The binder covered a surface of bis(5'-nucleosyl)-tetraphosphatase [asymmetrical], from Eumetazoa, made largely of loops and strands. Tyrosines, histidines and valines offered places to pack, and acidic side chains lay among them.

Target sequence: MALQQRACGLVIFRRFQDTVQYLLMQTSYGEHHWTPPKGHVDPGESDMETAVRETREEAGFVPGDLKIFENAKQEMAYKVNGVPKIVIYWLAELIDPGKSVKLSNEHQAFEWLPLREACNLAKYSEMREALNEFDRYISENLL

The starting design, a 64-residue minibinder: NDEEALEELRAALAYLEVFQQAEALKRYLRRNVDSMSPEERAQRQAQLRQLLETLQRMNADGRD

Backbone model:
Amino acid sequence: MALQQRACGLVIFRRFQDTVQYLLMQTSYGEHHWTPPKGHVDPGESDMETAVRETREEAGFVPGDLKIFENAKQEMAYKVNGVPKIVIYWLAELIDPGKSVKLSNEHQAFEWLPLREACNLAKYSEMREALNEFDRYISENLL
Amino acid sequence: NDEEALEELRAALAYLEVFQQAEALKRYLRRNVDSMSPEERAQRQAQLRQLLETLQRMNADGRD
């Protein structure tokens, strides 16, 4: 039994009406926090395999729907009830900006938001920092 | 101190036990999606939600 949790996800953006918008999803349990799709690594999975699997399960996007930027990665570390946790995100673009999000039972809502509004919904500073860094990556490398 | 450290370890292990139950149930749901009745799926999803609520209550700041 490992005394560490490891979760991986994708910060997904789209280009819509000349803006960059980020996908945030609201949990259906607890305090209903907003995060990008993410989940814990299963035995035998790589970090990227986990991020892709969780995105399919939680948002309904398969790898062909996305362009994943393997050089755009953010890592954060913190403790949950005394247990160390690492969360890793890669940046991805939804190729068809009109493709519908398909929620699972673990989420009750989603929003596509420009950076400022996405940061306002993100409760924790590490997530806001990651969003800002990914936005910088987009503006410097993709626009 | 030693007593405080032991209590923290006990809390972390209790949290990990519930966490592992939730993760195992997620894997079960995924592996059995085509073989479950709608009623069994709803029951298992409710069980998962209860485990996730328990994990959040165990974590005082609610961060997961």

The binder's first helix laid Tyr15, Leu16 and Phe19 against a stretch of target that included Val80, Val83 and His40, then formed salt bridges through Lys26, Arg27 and Arg30. Its second helix passed the target's Tyr29 and Gly30, and its C-terminal tail reached the target's Tyr78, Tyr124 and Glu126. All structures and effects on binding described here were computed, not measured. Each candidate was made by mutating the incumbent, the best binder so far, and was compared with it.

## Candidate 1: Gln56→His

Gln56→His left predicted binding about the same. In the second helix, glutamine had rested on the target's Gly30, and histidine reached the neighbouring Glu31 as well. The wider contact brought no evident benefit, and the starting design stayed.

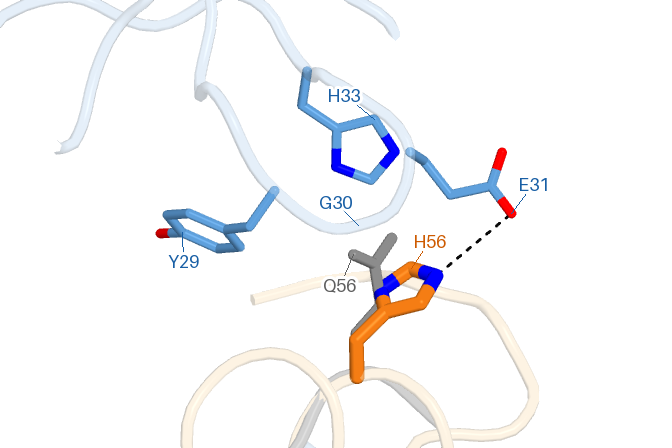
Gln56→His, with the old side chain gray, the new one orange, and target residues Tyr29, Gly30, Glu31 and His33 blue. In every panel, a dashed line is a polar contact in that particular model; only those that persist from model to model count as bonds in the text.

## Candidate 2: Gln56→Ser

With Gln56→Ser, the design was predicted to bind better and became the incumbent. Serine only grazed the target's Gly30 and Glu31, so added contact did not explain the gain. A small side chain may have fitted more easily beside this loop than glutamine or histidine.

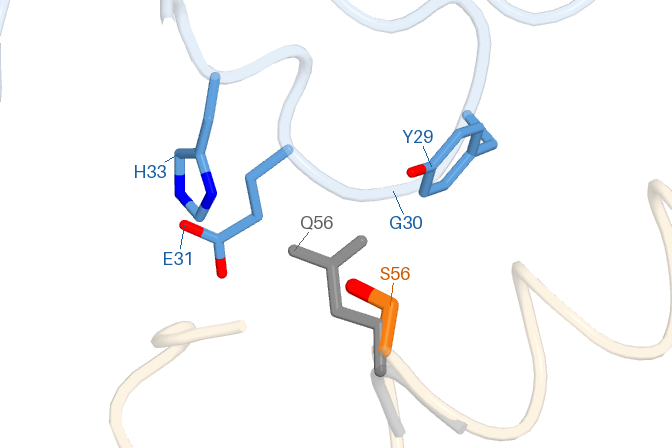
Gln56→Ser beside target residues Tyr29, Gly30, Glu31 and His33.

## Candidate 3: Ala11→Leu

Ala11→Leu, in the first helix, made no real difference to predicted binding and was dropped. Alanine had brushed the target's Asn81, whereas the larger leucine found no lasting partner. The binder's Asp61 also lost its backbone hydrogen bond to target Tyr124.

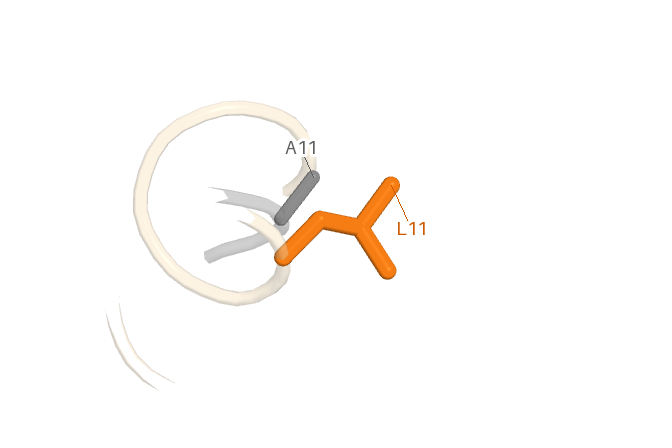
Ala11→Leu, with no target residue near enough to draw.

## Candidate 4: Glu53→Leu

The Glu53→Leu candidate was predicted to bind worse. Leucine still lay against the target's Tyr29 but could not replace glutamate's hydrogen bond to the backbone of target Gly30. That loss may have been the cause, although the binder's Arg63 also lost a backbone bond to target Tyr124.

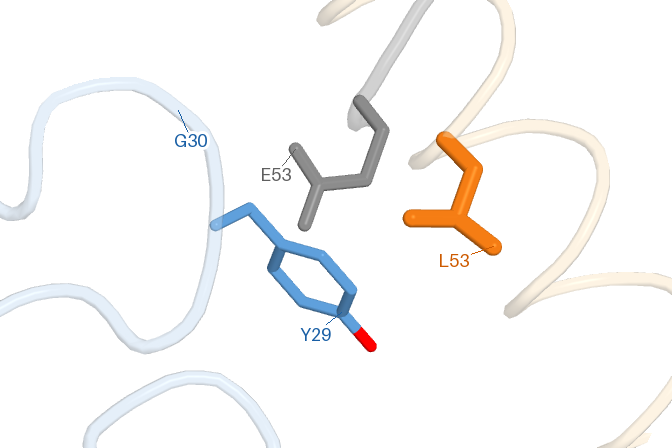
Glu53→Leu next to the target's Tyr29 and Gly30.

## Candidate 5: Asp61→Glu

Predicted binding held level with Asp61→Glu, which was not kept. The binder's tail lost backbone hydrogen bonds to the target's Tyr124, Tyr78 and Lys85, while binder Glu23 gained a hydrogen bond to target His40. Either these changes offset each other or the tail's backbone bonds mattered little.

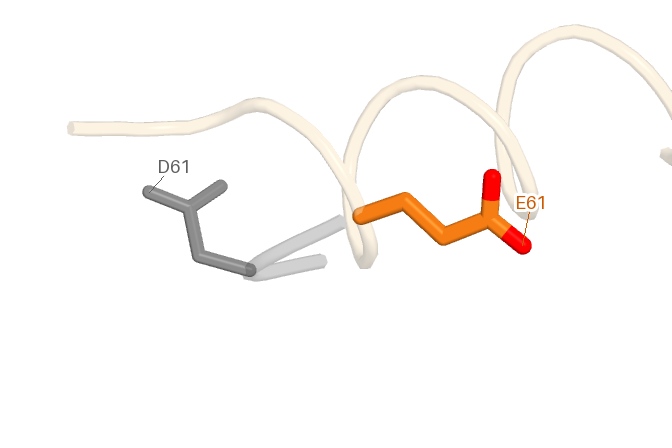
Asp61→Glu, with the old binder laid onto the new pose and no target residue close enough to show.

## Candidate 6: Glu53→Asp

Glu53→Asp was predicted to bind about as well as the incumbent, which stayed. The shorter acid preserved both the packing on target Tyr29 and the bond to the backbone of target Gly30, and binder Gln45 settled against target Asn105. Set beside the leucine result, this suggested that the hydrogen bond mattered more than side-chain length.

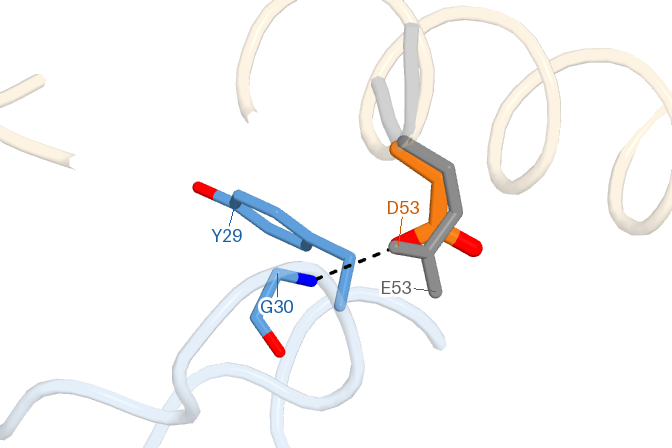
Glu53→Asp with target residues Tyr29 and Gly30.

## Candidate 7: Arg63→Lys

The tail mutation Arg63→Lys was neutral for predicted binding and was set aside. Like arginine, lysine lay along the target's Tyr78 and Tyr124 and paired with its Glu126, though backbone bonds from binder residues 61 and 63 to that Tyr124 disappeared. Either long, positive side chain apparently suited this site.

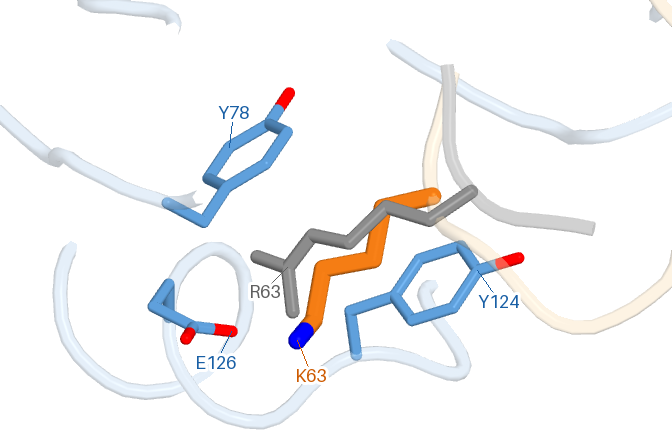
Arg63→Lys among the target's Tyr78, Tyr124 and Glu126.

## Candidate 8: Ala11→Ser

Ala11→Ser was predicted to bind neither better nor worse. The new hydroxyl formed a hydrogen bond with target Asn81, but the binder's Met58 lost its backbone bond to the same residue. This looked like an even trade, and alanine remained.

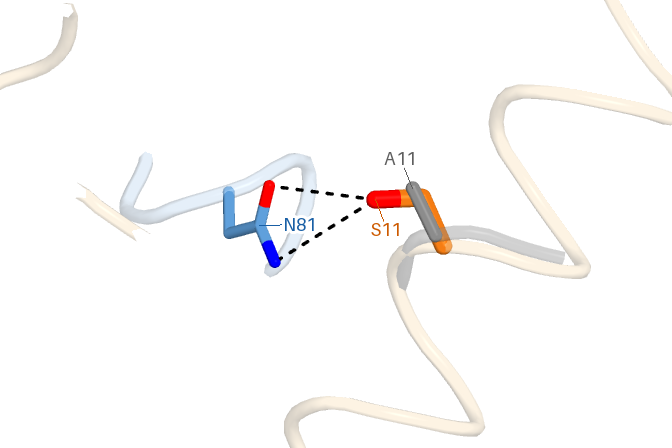
Ala11→Ser near the target's Asn81.

## Candidate 9: Asn59→Ser

Asn59→Ser was predicted to bind better and was carried forward. At the start of the tail, asparagine had pressed on target Val80, which serine scarcely reached. Farther along, the binder's Asp61 and Arg63 gave up backbone bonds to target Tyr124, and Asp61 bonded to target His33 instead. Binder Asp64 gained a hydrogen bond to the target's Tyr29 and a salt bridge to its Lys38. The smaller residue may have helped by letting the tail resettle.

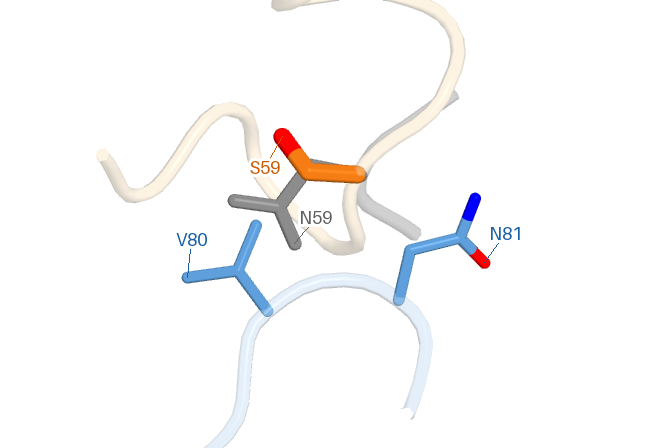
Asn59→Ser beside target residues Val80 and Asn81.

## Candidate 10: Arg49→His and Asp64→Phe

Together, Arg49→His and Asp64→Phe improved predicted binding and gave a new incumbent. In the second helix, arginine's hydrogen bonds to the target's Ser28 and Asn105 gave way to histidine packing against target Tyr29. At the tail's tip, phenylalanine met that same ring and kept a backbone bond to target Lys85, but lost aspartate's polar links to the target's Tyr29, Lys38 and Tyr78. Binder Tyr15 also gained packing and a hydrogen bond with target Gln5. Surrounding the target's tyrosine with rings plausibly helped, but neither mutation was tested alone.

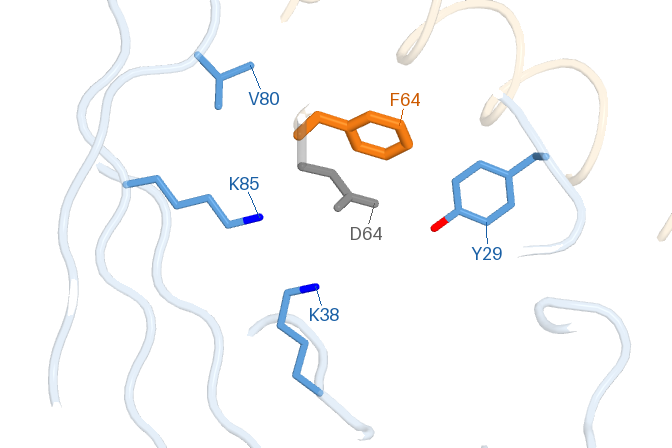
Asp64→Phe with the target's Tyr29, Lys38, Val80 and Lys85.

## Candidate 11: Tyr15→Asn and Met58→Thr

The design carrying Tyr15→Asn and Met58→Thr was predicted to bind worse. Tyrosine had spanned the target's Gln5, Val80 and Asn81, while asparagine only hydrogen-bonded to that Asn81, and binder Leu16 came away from target Val83. Threonine retained methionine's backbone bond to target Asn81. The missing ring was thus the likelier cause, though the pairing left this unproven.

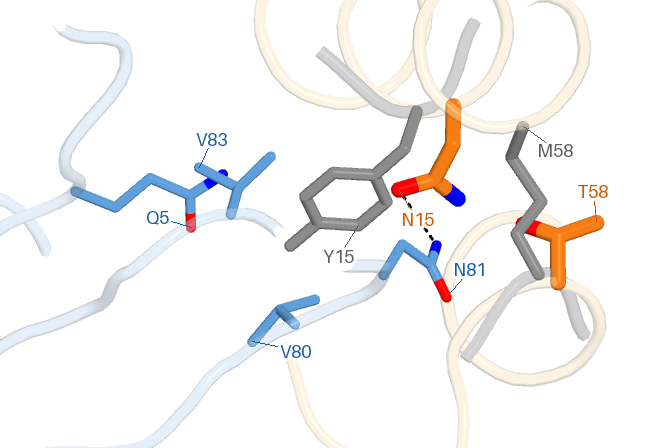
Tyr15→Asn and Met58→Thr near target residues Gln5, Val80, Asn81 and Val83.

## Candidate 12: Lys26→Asn and Arg63→Tyr

Combining Lys26→Asn with Arg63→Tyr made predicted binding far worse. The first removed a salt bridge to target Glu106, and the second a salt bridge to target Glu126. Tyrosine packed among the target's His33, Tyr78 and Tyr124, and binder Phe64 reached target Val80, but this packing apparently could not make up for the lost charge pairing.

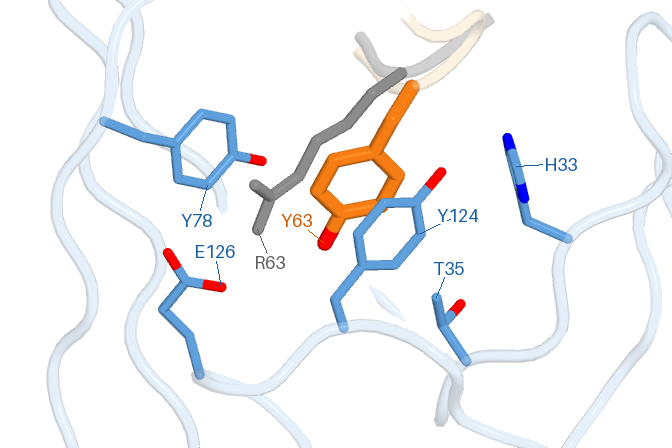
Arg63→Tyr among target residues His33, Thr35, Tyr78, Tyr124 and Glu126.

## Candidate 13: Gln20→Ala and Glu23→Met

Gln20→Ala with Glu23→Met, both in the first helix, left predicted binding essentially unchanged, and neither was kept. Binder position 20 had no lasting target contact before or after. Methionine preserved the packing on target His40 and removed a negative charge near target Asp42, while binder Lys26 gained a salt bridge to target Glu54. The apparent repulsion had probably cost little.

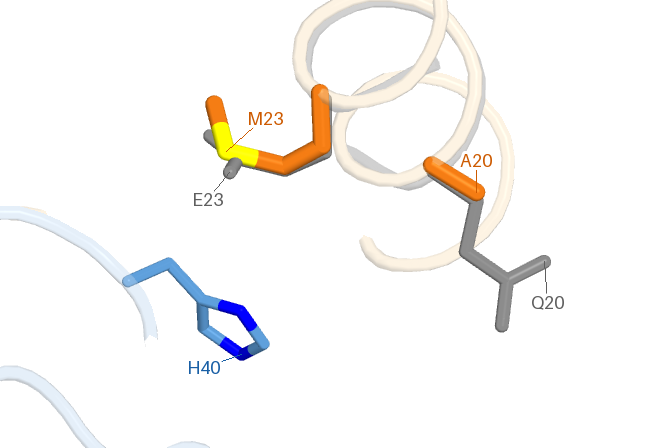
Glu23→Met and Gln20→Ala with the target's His40.

## Candidate 14: Glu53→Tyr and Asp61→Ser

With Glu53→Tyr and Asp61→Ser, the design was predicted to bind far worse. Tyrosine merely skimmed the target's Tyr29 and Gly30, losing glutamate's packing and hydrogen bond, and binder His49 left that Tyr29 to bond with target Ser28. In the tail, residue 61 switched its backbone bond from the target's His33 to its Tyr124. Disruption around binder position 53 fitted the leucine result, but serine may have contributed.

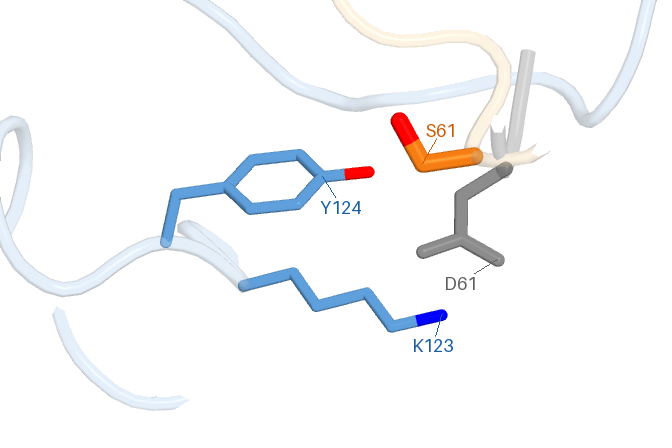
Asp61→Ser beside the target's Lys123 and Tyr124.

## Candidate 15: Arg27→Phe and Arg63→Gln

Arg27→Phe and Arg63→Gln brought a large fall in predicted binding. Phenylalanine still covered the target's Asp42 and Pro43, and glutamine hydrogen-bonded to its Tyr78 and lay against its Tyr124. However, the salt bridges to target Asp42 and Glu126 were gone, and binder Leu16 slipped off target Leu3. Lost positive charge was again the probable cause, with each position's share unknown.

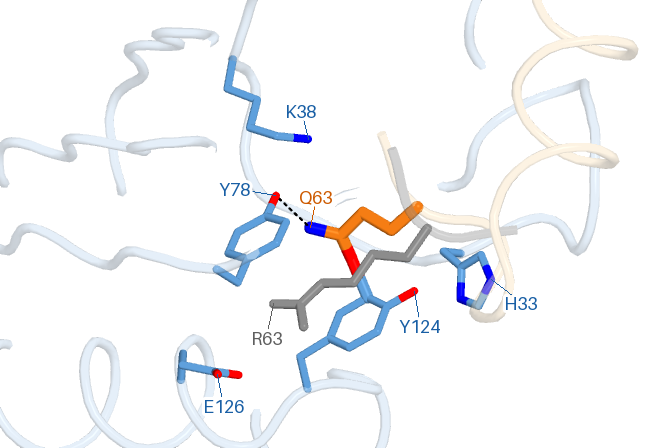
Arg63→Gln with target residues His33, Lys38, Tyr78, Tyr124 and Glu126.

## Candidate 16: Phe19→Trp and Phe64→Tyr

Phe19→Trp with Phe64→Tyr roughly matched the incumbent in predicted binding and did not replace it. Tryptophan kept the packing on the target's Gln5 and His40 and added a hydrogen bond to that histidine. Tyrosine stayed on target Tyr29 and reached the same histidine, but lost the backbone bond to target Lys85. Small gains elsewhere, such as binder Tyr15 meeting target Val83, brought no net advantage.

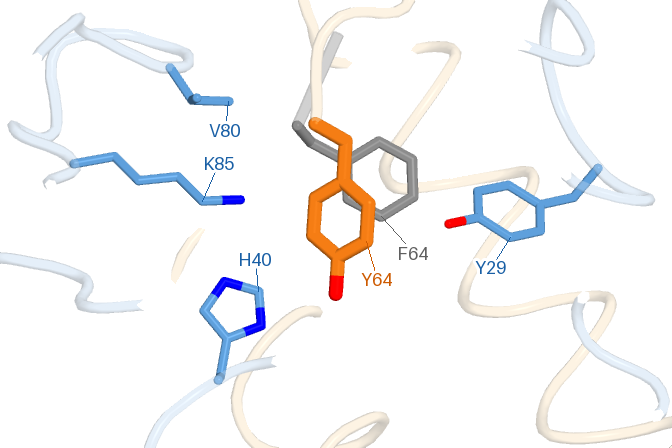
Phe64→Tyr near the target's Tyr29, His40, Val80 and Lys85.

## Candidate 17: Glu23→Met and Arg41→Gln

Pairing Glu23→Met with Arg41→Gln produced no clear shift in predicted binding, so the incumbent stood. Binder position 41, in the second helix, had no steady target partner either way. Methionine again rested on target His40, and binder Lys26 again gained a salt bridge to target Glu54. As before, removing the acid near target Asp42 gave no evident benefit.

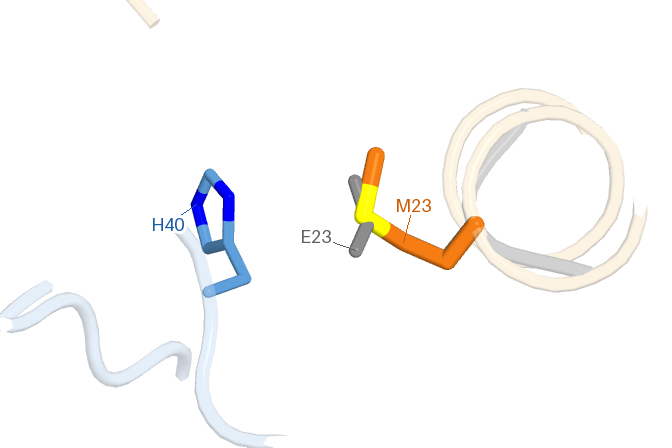
Glu23→Met beside target residue His40.

## Candidate 18: Val33→Arg

Val33→Arg had no appreciable effect on predicted binding and was not adopted. Neither side chain, late in the first helix, held a contact with the target. Positive charge seemed to be of little use without an acidic partner in reach.

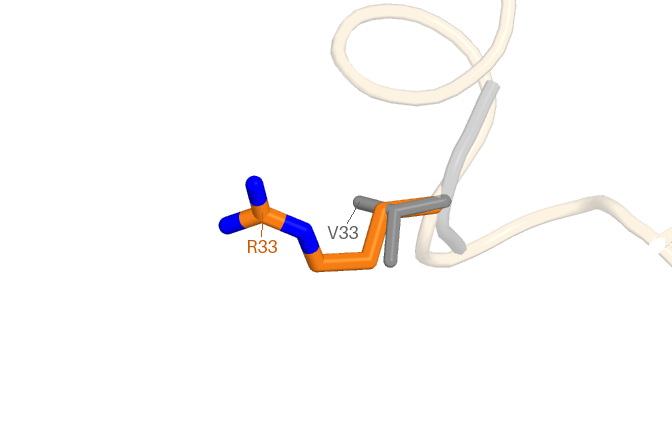
Val33→Arg, with no target residue close enough to appear.

## What the target wants from a binder

The best design was candidate 10, which carried Arg49→His, Gln56→Ser, Asn59→Ser and Asp64→Phe. It was predicted to bind far better than the starting design, and its interface was modelled with confidence.

Final sequence: NDEEALEELRAALAYLEVFQQAEALKRYLRRNVDSMSPEERAQRQAQLHQLLETLSRMSADGRF

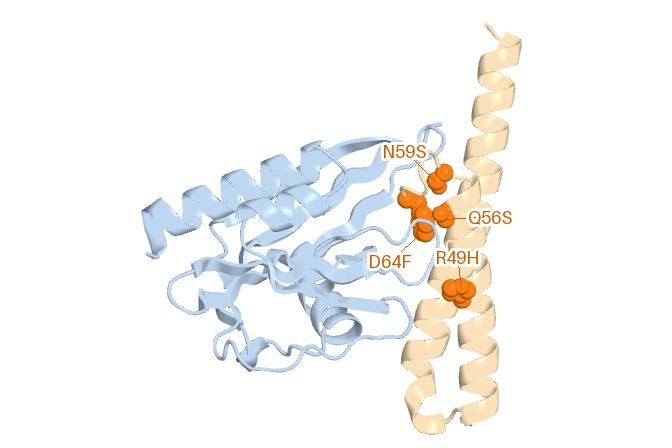
The whole final complex, with the target pale blue, the binder pale orange and the side chains that differ from the start as orange spheres.

The predictions favored long, positive side chains facing the target's acids. Binder Lys26 paired with target Glu106, binder Arg27 with target Asp42, and arginine or lysine at binder position 63 with target Glu126. These charges were only removed in pairs that included position 63, so their separate worth remained uncertain. Binder Arg30 bridged the target's Asp42 and Glu57 but was never varied.

The favored binder also had tyrosine at position 15 across the target's Gln5, Val80 and Asn81, and an aromatic ring at 19 against target His40. Around target Tyr29, it placed rings at 49 and 64, with an acid at 53 able to hydrogen-bond to the backbone of target Gly30. Small serines were preferred at binder positions 56 and 59, despite making little contact.

The changes to avoid, by these predictions, were trading the salt bridges for neutral contacts, putting a bulky uncharged residue at binder position 53, and probably removing the ring at binder position 15.